The target is the hydrogenase maturation factor HypA from Desulfovibrio.

Target sequence: MHEISLVQSLLCMAEEEIFRRNCARLLMARVEYGALSGVVPKALQFCFDAMIQGTPHEGARLELACLPLRLRCPFCGRVFGGQDQDALHLPCPGCGELFGHIVEQGKELILSRLEIL

Starting nanobody, numbered sequentially along the chain: EVQLVESGGGLVQPGGSLRLSCAASGFIIRLYHMSWVRQAPGKGLEWIGVIFVFGNTNYNPSLKSLVTISRDNSKNTLYLQMNSLRAEDTATYYCARIGGNYRGRDLGALDIWGQGTTVTVSS

Here is the predicted structure of the unmutated complex.
């Protein structure tokens, strides 16, 4: 399952940082994800909560933040987007072009913050 | 009763390989960080490495090229693979469970120890 693999990777990165800093357990991880990342936040949250049960990291929080889609039309330069992934398929509001929109933000998957103890 | 039992030690020639096993009972190995430690005759304890709950590992830099820690959660068993063995690798090898206050490579955080298994590398 895609979400299990993502959470596994996040938790491995967190454990490596905890070890590097001579700490003991995870308190919180913040993940920023783009609208085009394919992340299903409820599924990611569920997998995270399930995987930490019974471990030293039990009780840790996962904070999820969606980064909005930002597109640039290559023909007129108009920047547009929003929170809806379908904006990639809409015509440019400046010139009407349907194709070639450059994704400037929306594909990210970033572990942006850890709180560890 | 919580218990760790090592096996697989014995006599091996220099350059040889050996896999040690550590069977856990009384707890679920997947839920704990686990470690291997060794003690050569007349010497102090030497940390070998750790396998974390989620499967990543970290090793003593001086041993990193020689050892691999793994586990089989279905058998509740921890393993230590050792390759290219040398006479200085002669030691008693212990598996150990890391308690809740683990801090880096602190051997004092190991709360359950096995009895050890002896590896002898004869020249």
């Amino acid at each position: 399952m895609h979400e299990i693999s993502l959470v596994q990777s996040l938790l491995c990165m967190a454990e490596e940082e905890i070890f590097r800093r001579n700490c003991a357990r995870l308190l919180m991880a913040r993940v920023e994800y783009g609208a085009l990342s394919g992340v299903v936040p409820k599924a990611l949250q569920f997998c995270f909560d399930a995987m930490i049960q019974g471990t030293p990291h039990e009780g840790a929080r996962l904070e999820l933040a969606c980064l909005p889609l930002r597109l640039r039309c290559p023909f007129c330069g108009r920047v547009f987007g929003g929170q809806d992934q379908d904006a990639l398929h809409l015509p440019c509001p400046g010139c009407g072009e349907l194709f070639g929109h450059i994704v400037e933000q929306g594909k990210e998957l970033i572990l942006s913050r850890l709180e560890i103890l | 009763e919580v218990q760790l039992v090592e096996s697989g030690g014995g006599l091996v020639q220099p350059g040889g390989s050996l896999r040690l096993s550590c069977a856990a009972s009384g707890f679920i190995i997947r839920l704990y960080h686990m470690s291997w430690v060794r003690q050569a005759p007349g010497k102090g304890l030497e940390w070998i490495g750790v396998i974390f709950v989620f499967g990543n590992t970290n090793y003593n830099p001086s041993l990193k090229s020689l050892v691999t820690i793994s586990r089989d959660n279905s058998k509740n068993t921890l393993y230590l693979q050792m390759n290219s063995l040398r006479a200085e690798d002669t030691a008693t090898y212990y598996c150990a469970r890391i308690g809740g206050n683990y801090r880096g490579r602190d051997l004092g955080a190991l709360d359950i120890w096995g009895q050890g298994t002896t590896v002898t590398v004869s020249s």

Every structure and outcome described here is a computational prediction, not a measurement.

## Round 1: L31S/N58Y

Relative to the starting design, L31S/N58Y is predicted to strongly disfavor complex formation. Before mutation, Leu31 in CDR1 rests against target Gly54, and Asn58 in CDR2 against target Phe19. The variant cannot be placed reliably on the target. Loss of nonpolar surface at position 31 may contribute, but the two effects cannot be separated. Neither mutation is kept.

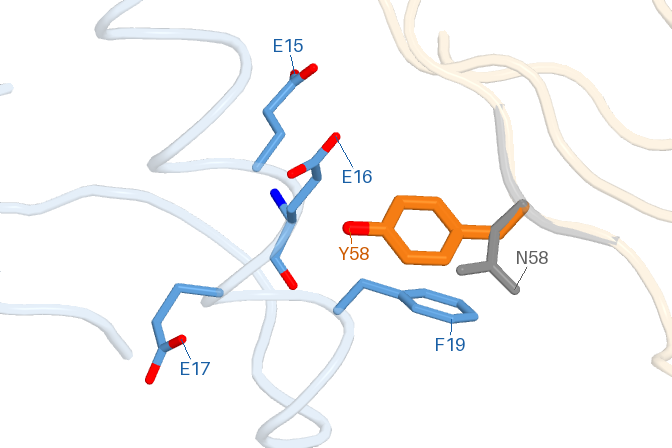
N58Y overlaid on the earlier pose near target Glu15, Glu16 and Phe19, with the old side chain gray, the new one orange and target residues blue. In every panel, a dashed line is a polar contact in that particular model; a bond that most other predictions lack is treated as absent in the text.

## Round 2: R30M/N56D

In the R30M/N56D variant, predicted recognition of the target is far poorer than in the starting design. Arg30 in CDR1 has no persistent partner, while Asn56 in CDR2 lies against target Cys12. No dependable binding mode emerges. Aspartate may be repelled by the nearby target Glu15 and Glu16, although R30M could also matter. The starting design stands.

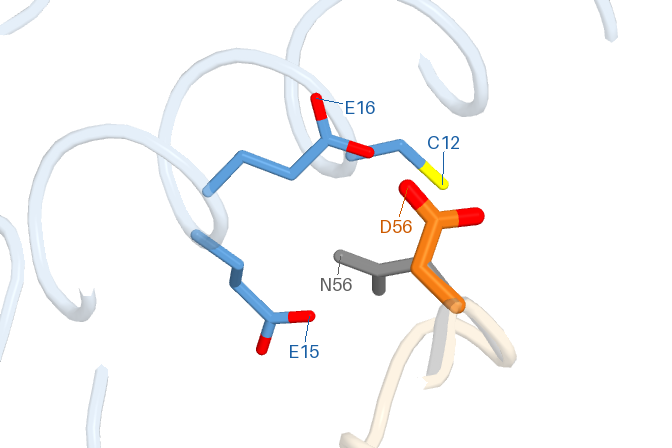
N56D overlaid on the earlier pose, with target Cys12, Glu15 and Glu16.

## Round 3: F52I/V53Y

Bearing F52I/V53Y in CDR2, the nanobody is expected to bind much less strongly. Its Phe52 originally covers target Glu15 and Phe19, and its Val53 meets target Thr55. The variant has no well-defined position, perhaps because a branched isoleucine and a bulky tyrosine together reshape this surface. Both are discarded.

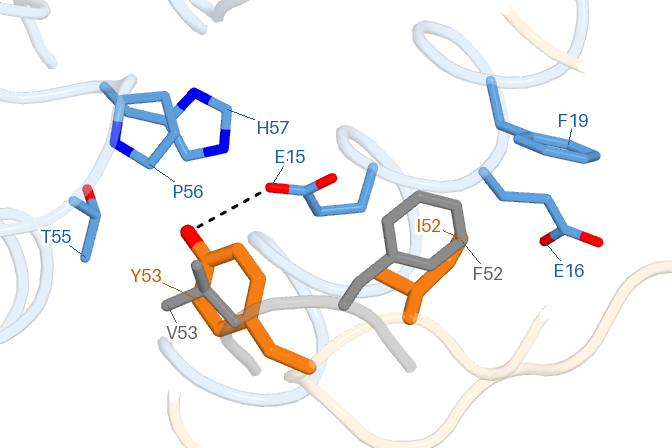
F52I/V53Y with target Glu15, Phe19 and Thr55 to His57.

## Round 4: G104V

Incorporating G104V in CDR3 is predicted to boost affinity greatly. Glycine only grazes target Phe19, Asn22 and Cys23. Valine packs against target Ile18 and Phe19, while its backbone hydrogen-bonds to Asn22 and to the main chain of Cys23. It probably both covers a hydrophobic patch and steadies the loop.

Elsewhere, binder His33 and Val50 gain contacts with target Pro56 and Phe19, respectively, and the binder's Val53 backbone bonds to target Glu15. Binder Asn56 and Tyr102 lose their packing. G104V is carried forward.

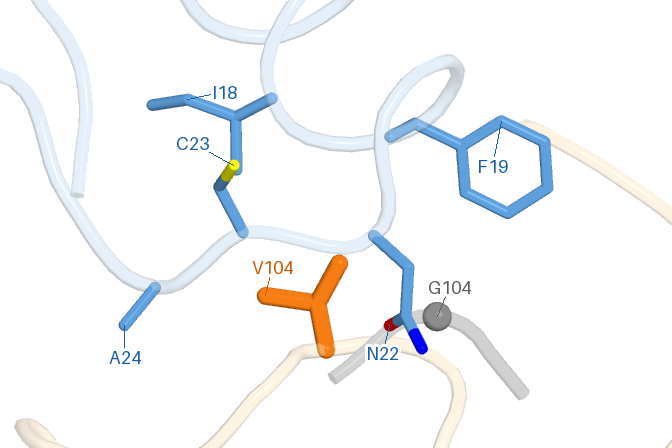
G104V with target Ile18, Phe19, Asn22 and Cys23.

## Round 5: N58Y/Y102S

Relative to the best design so far, N58Y/Y102S is predicted to favor complex formation. Binder position 58 gives up a hydrogen bond to target Glu16 but stays against Phe19, which an aromatic ring may cover better. In CDR3, serine skims target Cys23 and Ala24 just as tyrosine does.

Binder Phe52 now reaches target Ile18, binder Asn56 switches its hydrogen bond from target Glu16 to the Cys12 backbone, and binder Val53 loses its bond to Glu15. Neither mutation can be credited alone, and both are retained.

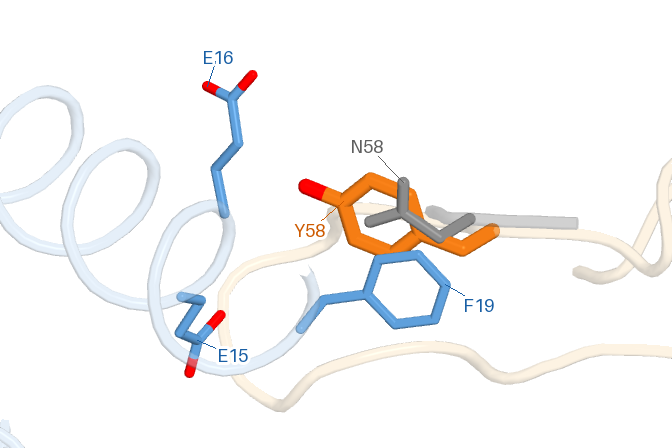
N58Y with target Glu15, Glu16 and Phe19.

## Round 6: D106P

In the D106P variant, modelled recognition is far poorer than in the best design so far. Asp106 in CDR3 hydrogen-bonds to target Asn22. Proline lacks that polar side chain and restricts the backbone, either of which could explain why no reliable complex is found. Asp106 stays.

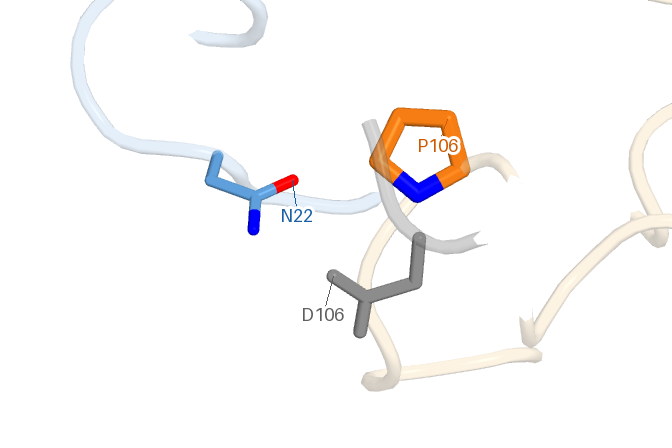
D106P overlaid on the earlier pose beside target Asn22.

## Round 7: V50I

Bearing V50I in CDR2, the nanobody is expected to bind with about the same strength. Both side chains touch target Phe19, and the extra carbon appears to add little to an existing hydrophobic contact. Val50 is retained.

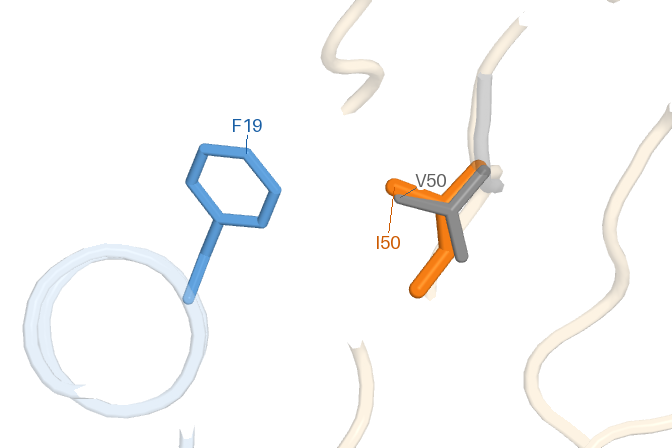
V50I beside target Phe19.

## Round 8: F52N

Incorporating F52N is predicted to reduce affinity sharply. Binder Phe52 spans Glu15, Ile18 and Phe19 on the target helix, whereas the variant has no convincing placement. A short polar amide is probably a poor substitute for this nonpolar packing, and the mutation is dropped.

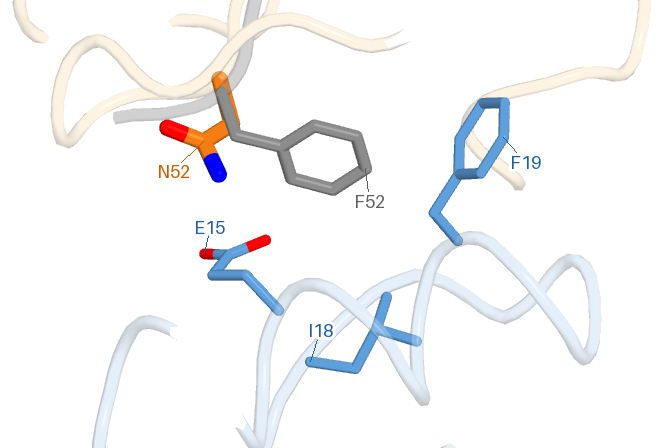
F52N with target Glu15, Ile18 and Phe19.

## Round 9: H33K

Relative to the best design so far, H33K in CDR1 is computed to disfavor complex formation. Histidine lies against target Pro56, while lysine instead hydrogen-bonds to the target's Ala24 backbone. Binder Val53 regains its bond to Glu15, but CDR3 loosens: Val104 loses its contact with target Ile18 and its bond to Cys23, and Asp106 its bond to target Asn22. These losses plausibly outweigh the gains, and His33 stays.

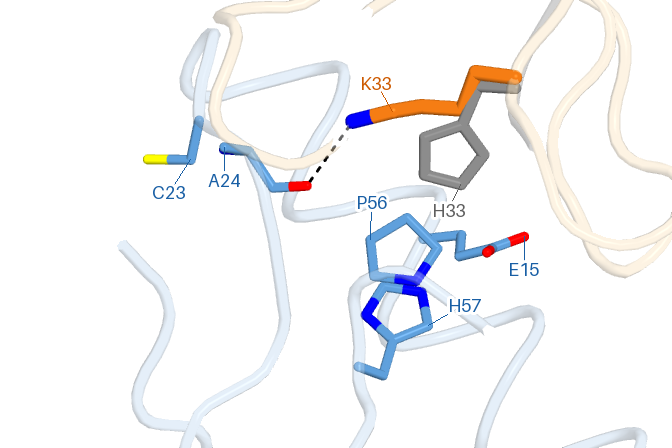
H33K with target Cys23, Ala24 and Pro56.

## Round 10: L31V/F52M

In the L31V/F52M variant, predicted recognition improves over the best design so far. Binder Val31 touches target Thr55 as well as Gly54. Binder Met52 keeps the contact with target Glu15 but not those with Ile18 and Phe19. The binder's Val53 backbone bonds to Glu15, and its His33 draws away from target Pro56.

Flexible, nonpolar methionine may let CDR2 settle differently, but these mixed changes do not clearly explain the gain or assign it to one mutation. Both are carried forward.

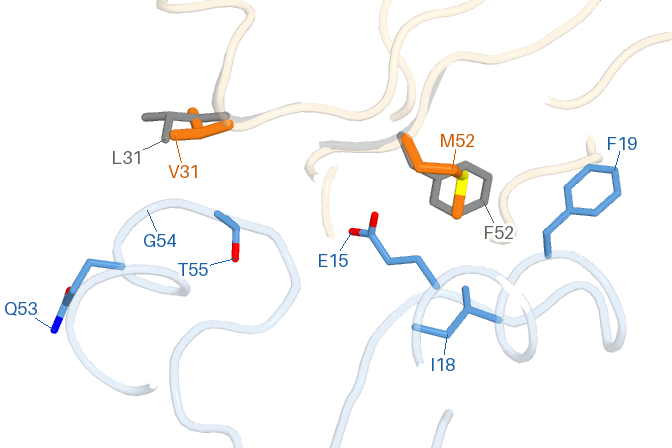
L31V/F52M with target Glu15, Ile18, Phe19, Gly54 and Thr55.

## Round 11: V53W/Y58G

Bearing V53W/Y58G, the nanobody is expected to bind much less strongly. Tryptophan extends beyond target Thr55 to Leu11, Met51, Pro56 and His57, but lacks valine's backbone bond to Glu15. Glycine leaves little of tyrosine's contact with target Phe19.

Despite new packing by binder Met52 and Asn56, binder Phe54 loses its bond to target Gln8 and its contact with His57, and binder Val31 leaves Gly54. Crowding by tryptophan and removal of the tyrosine ring may both contribute. Neither mutation is kept.

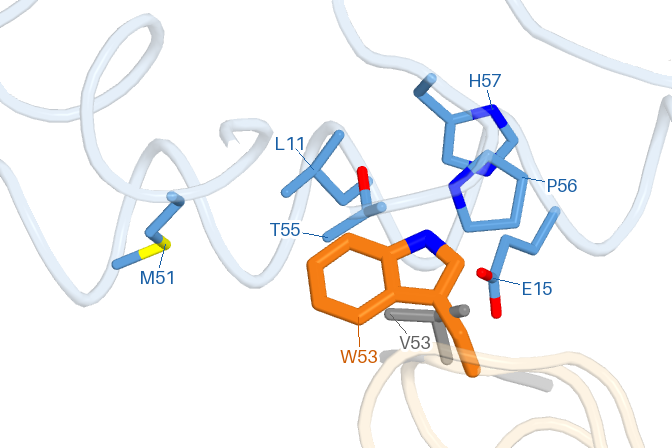
V53W with target Leu11, Glu15, Met51 and Thr55 to His57.

## Round 12: V104L/R105K

Incorporating V104L/R105K is predicted to reduce affinity severely. Binder Val104 engages target Ile18, Phe19, Asn22 and Cys23. Its neighbour Arg105 hydrogen-bonds to the target backbone at Phe19 and Arg20, lies along Phe19 and Asn22, and bonds to Asn22 through its own backbone. The variant yields no trustworthy pose and is rejected. Although both mutations are conservative, leucine may fit less well, and lysine lacks arginine's broad array of hydrogen-bond donors.

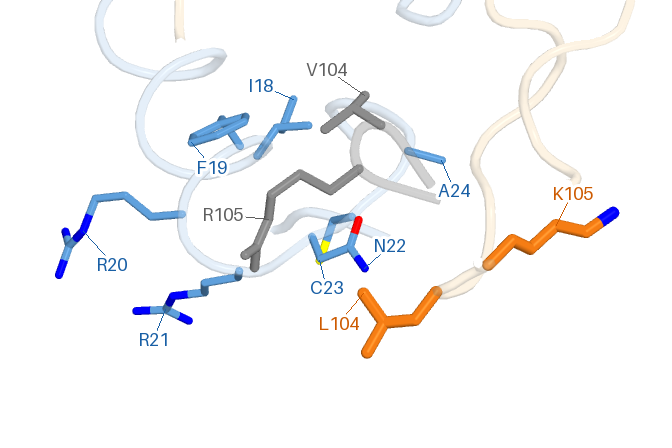
V104L/R105K overlaid on the earlier pose, with target Ile18 to Ala24.

## Round 13: H33S/Y58K

Relative to the best design so far, H33S/Y58K is predicted to strongly disfavor complex formation. Serine loses histidine's glancing contacts with target Glu15, Ala24, Pro56 and His57. Lysine still meets target Phe19 and adds a salt bridge to Glu16. Binder Met52 gains packing on target Ile18 and Phe19, and binder Asn56 a bond to Glu16, while binder Phe54 stops packing against target Gln8. The contacts do not account for so large a decline. The pair is discarded.

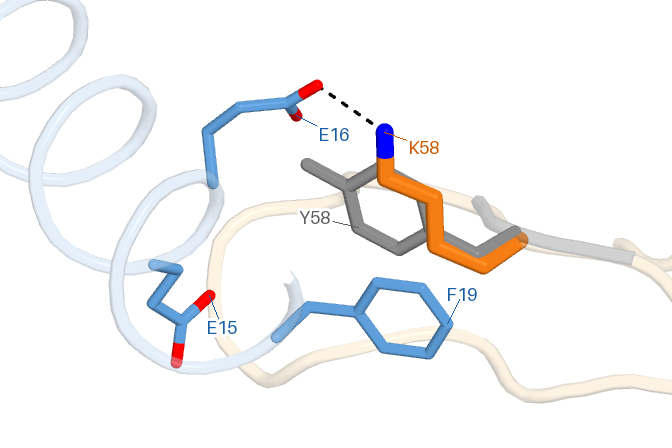
Y58K with target Glu15, Glu16 and Phe19.

## Round 14: V31F/R105Y

In the V31F/R105Y variant, computed recognition is poorer than in the best design so far. Phenylalanine touches target Gly54 but misses Thr55. Tyrosine stays against target Phe19 and Asn22 without any of arginine's hydrogen bonds. Binder Val104 also loses target Ile18, and binder Asp106 its bond to Asn22, suggesting a less secure CDR3. Neither mutation is adopted.

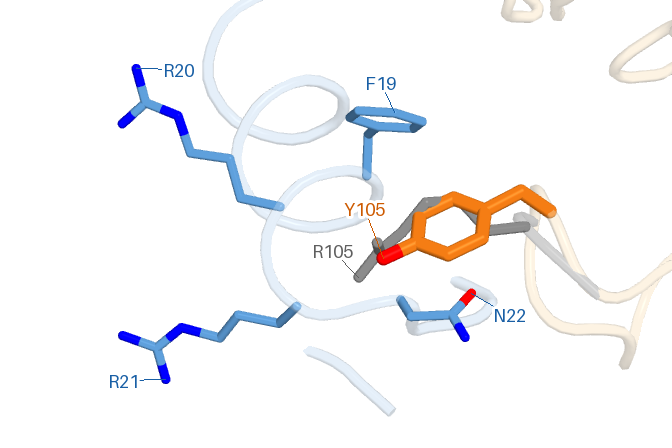
R105Y with target Phe19 to Asn22.

## Round 15: F54T/R105Y

Bearing F54T/R105Y, the nanobody is expected to bind far less strongly. In CDR2, threonine preserves the backbone bonds to target Gln8 and Glu15, touches Leu11 and Cys12, and adds a bond to Glu15, but loses the ring's packing against Gln8, Met51 and His57. Binder Tyr105 keeps only a backbone bond to target Asn22, and binder Asp106 again lets go. The steeper decline than in round 14 hints that the Phe54 ring matters, although F54T is not tested alone. Both mutations are dropped.

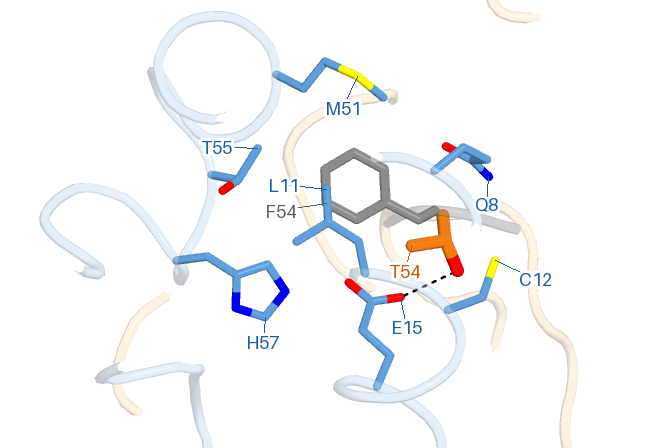
F54T with target Gln8, Leu11, Cys12, Glu15, Met51 and His57.

## Round 16: S102Y/D106Q

Incorporating S102Y/D106Q is predicted to reduce affinity greatly. Binder Ser102 only brushes target Cys23 and Ala24, whereas binder Asp106 bonds to Asn22. The variant cannot be positioned with confidence and is not kept. Because Tyr102 is accommodated in round 4, the longer, uncharged glutamine is the likelier cause, though this remains an inference.

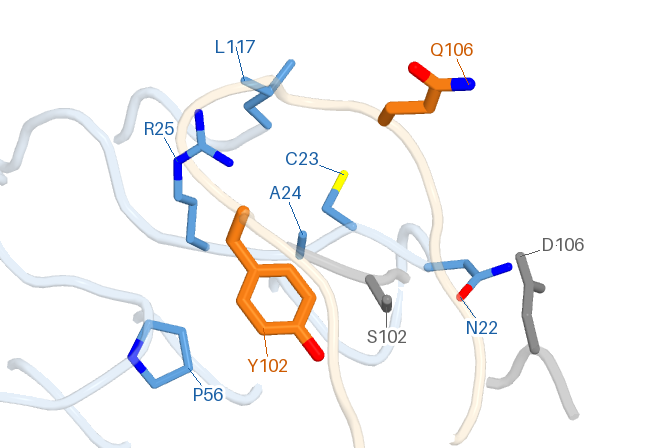
S102Y/D106Q overlaid on the earlier pose, with target Asn22 to Arg25 and Pro56.

## Final design and target preferences

The best design overall carries L31V/F52M/N58Y/Y102S/G104V. It has a confidently modelled interface and is predicted to bind far better than the starting nanobody.

Final sequence: EVQLVESGGGLVQPGGSLRLSCAASGFIIRVYHMSWVRQAPGKGLEWIGVIMVFGNTYYNPSLKSLVTISRDNSKNTLYLQMNSLRAEDTATYYCARIGGNSRVRDLGALDIWGQGTTVTVSS

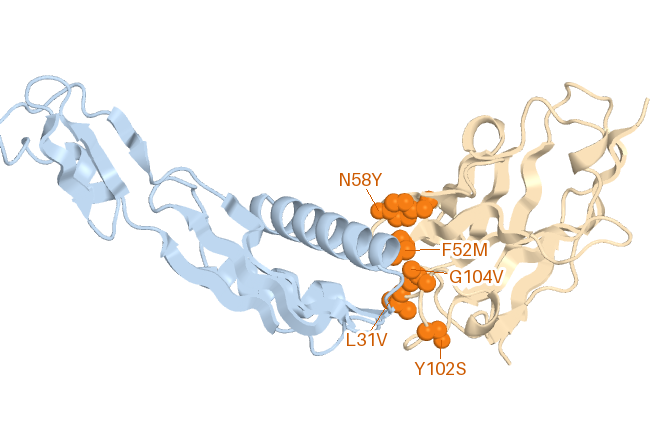
The final complex, with the target pale blue, the binder pale orange and side chains differing from the start as orange spheres.

The predictions favor nonpolar cover for target Phe19, supplied by binder Trp47, Val50, Tyr58 and Val104. Valine at 104, which also reaches target Ile18, is the clearest single gain. Around target Asn22, at the end of the helix, they favor hydrogen bonds from the binder's Val104 backbone, Arg105 and Asp106. Binder Asn101 and Arg103 add contacts whose importance is untested.

Around target Glu15 and the Gly54 to His57 loop, the favored binder has an aromatic ring at 54, methionine or phenylalanine at 52, compact valines at 31 and 53, and asparagine at 56. The predictions argue against asparagine at 52, lysine at 33 and proline at 106 and, less directly, against bulky aromatics at 53 or replacing Arg105. Added hydrogen bonds or salt bridges do not by themselves signal a better design, particularly when existing packing or CDR3 bonds are lost.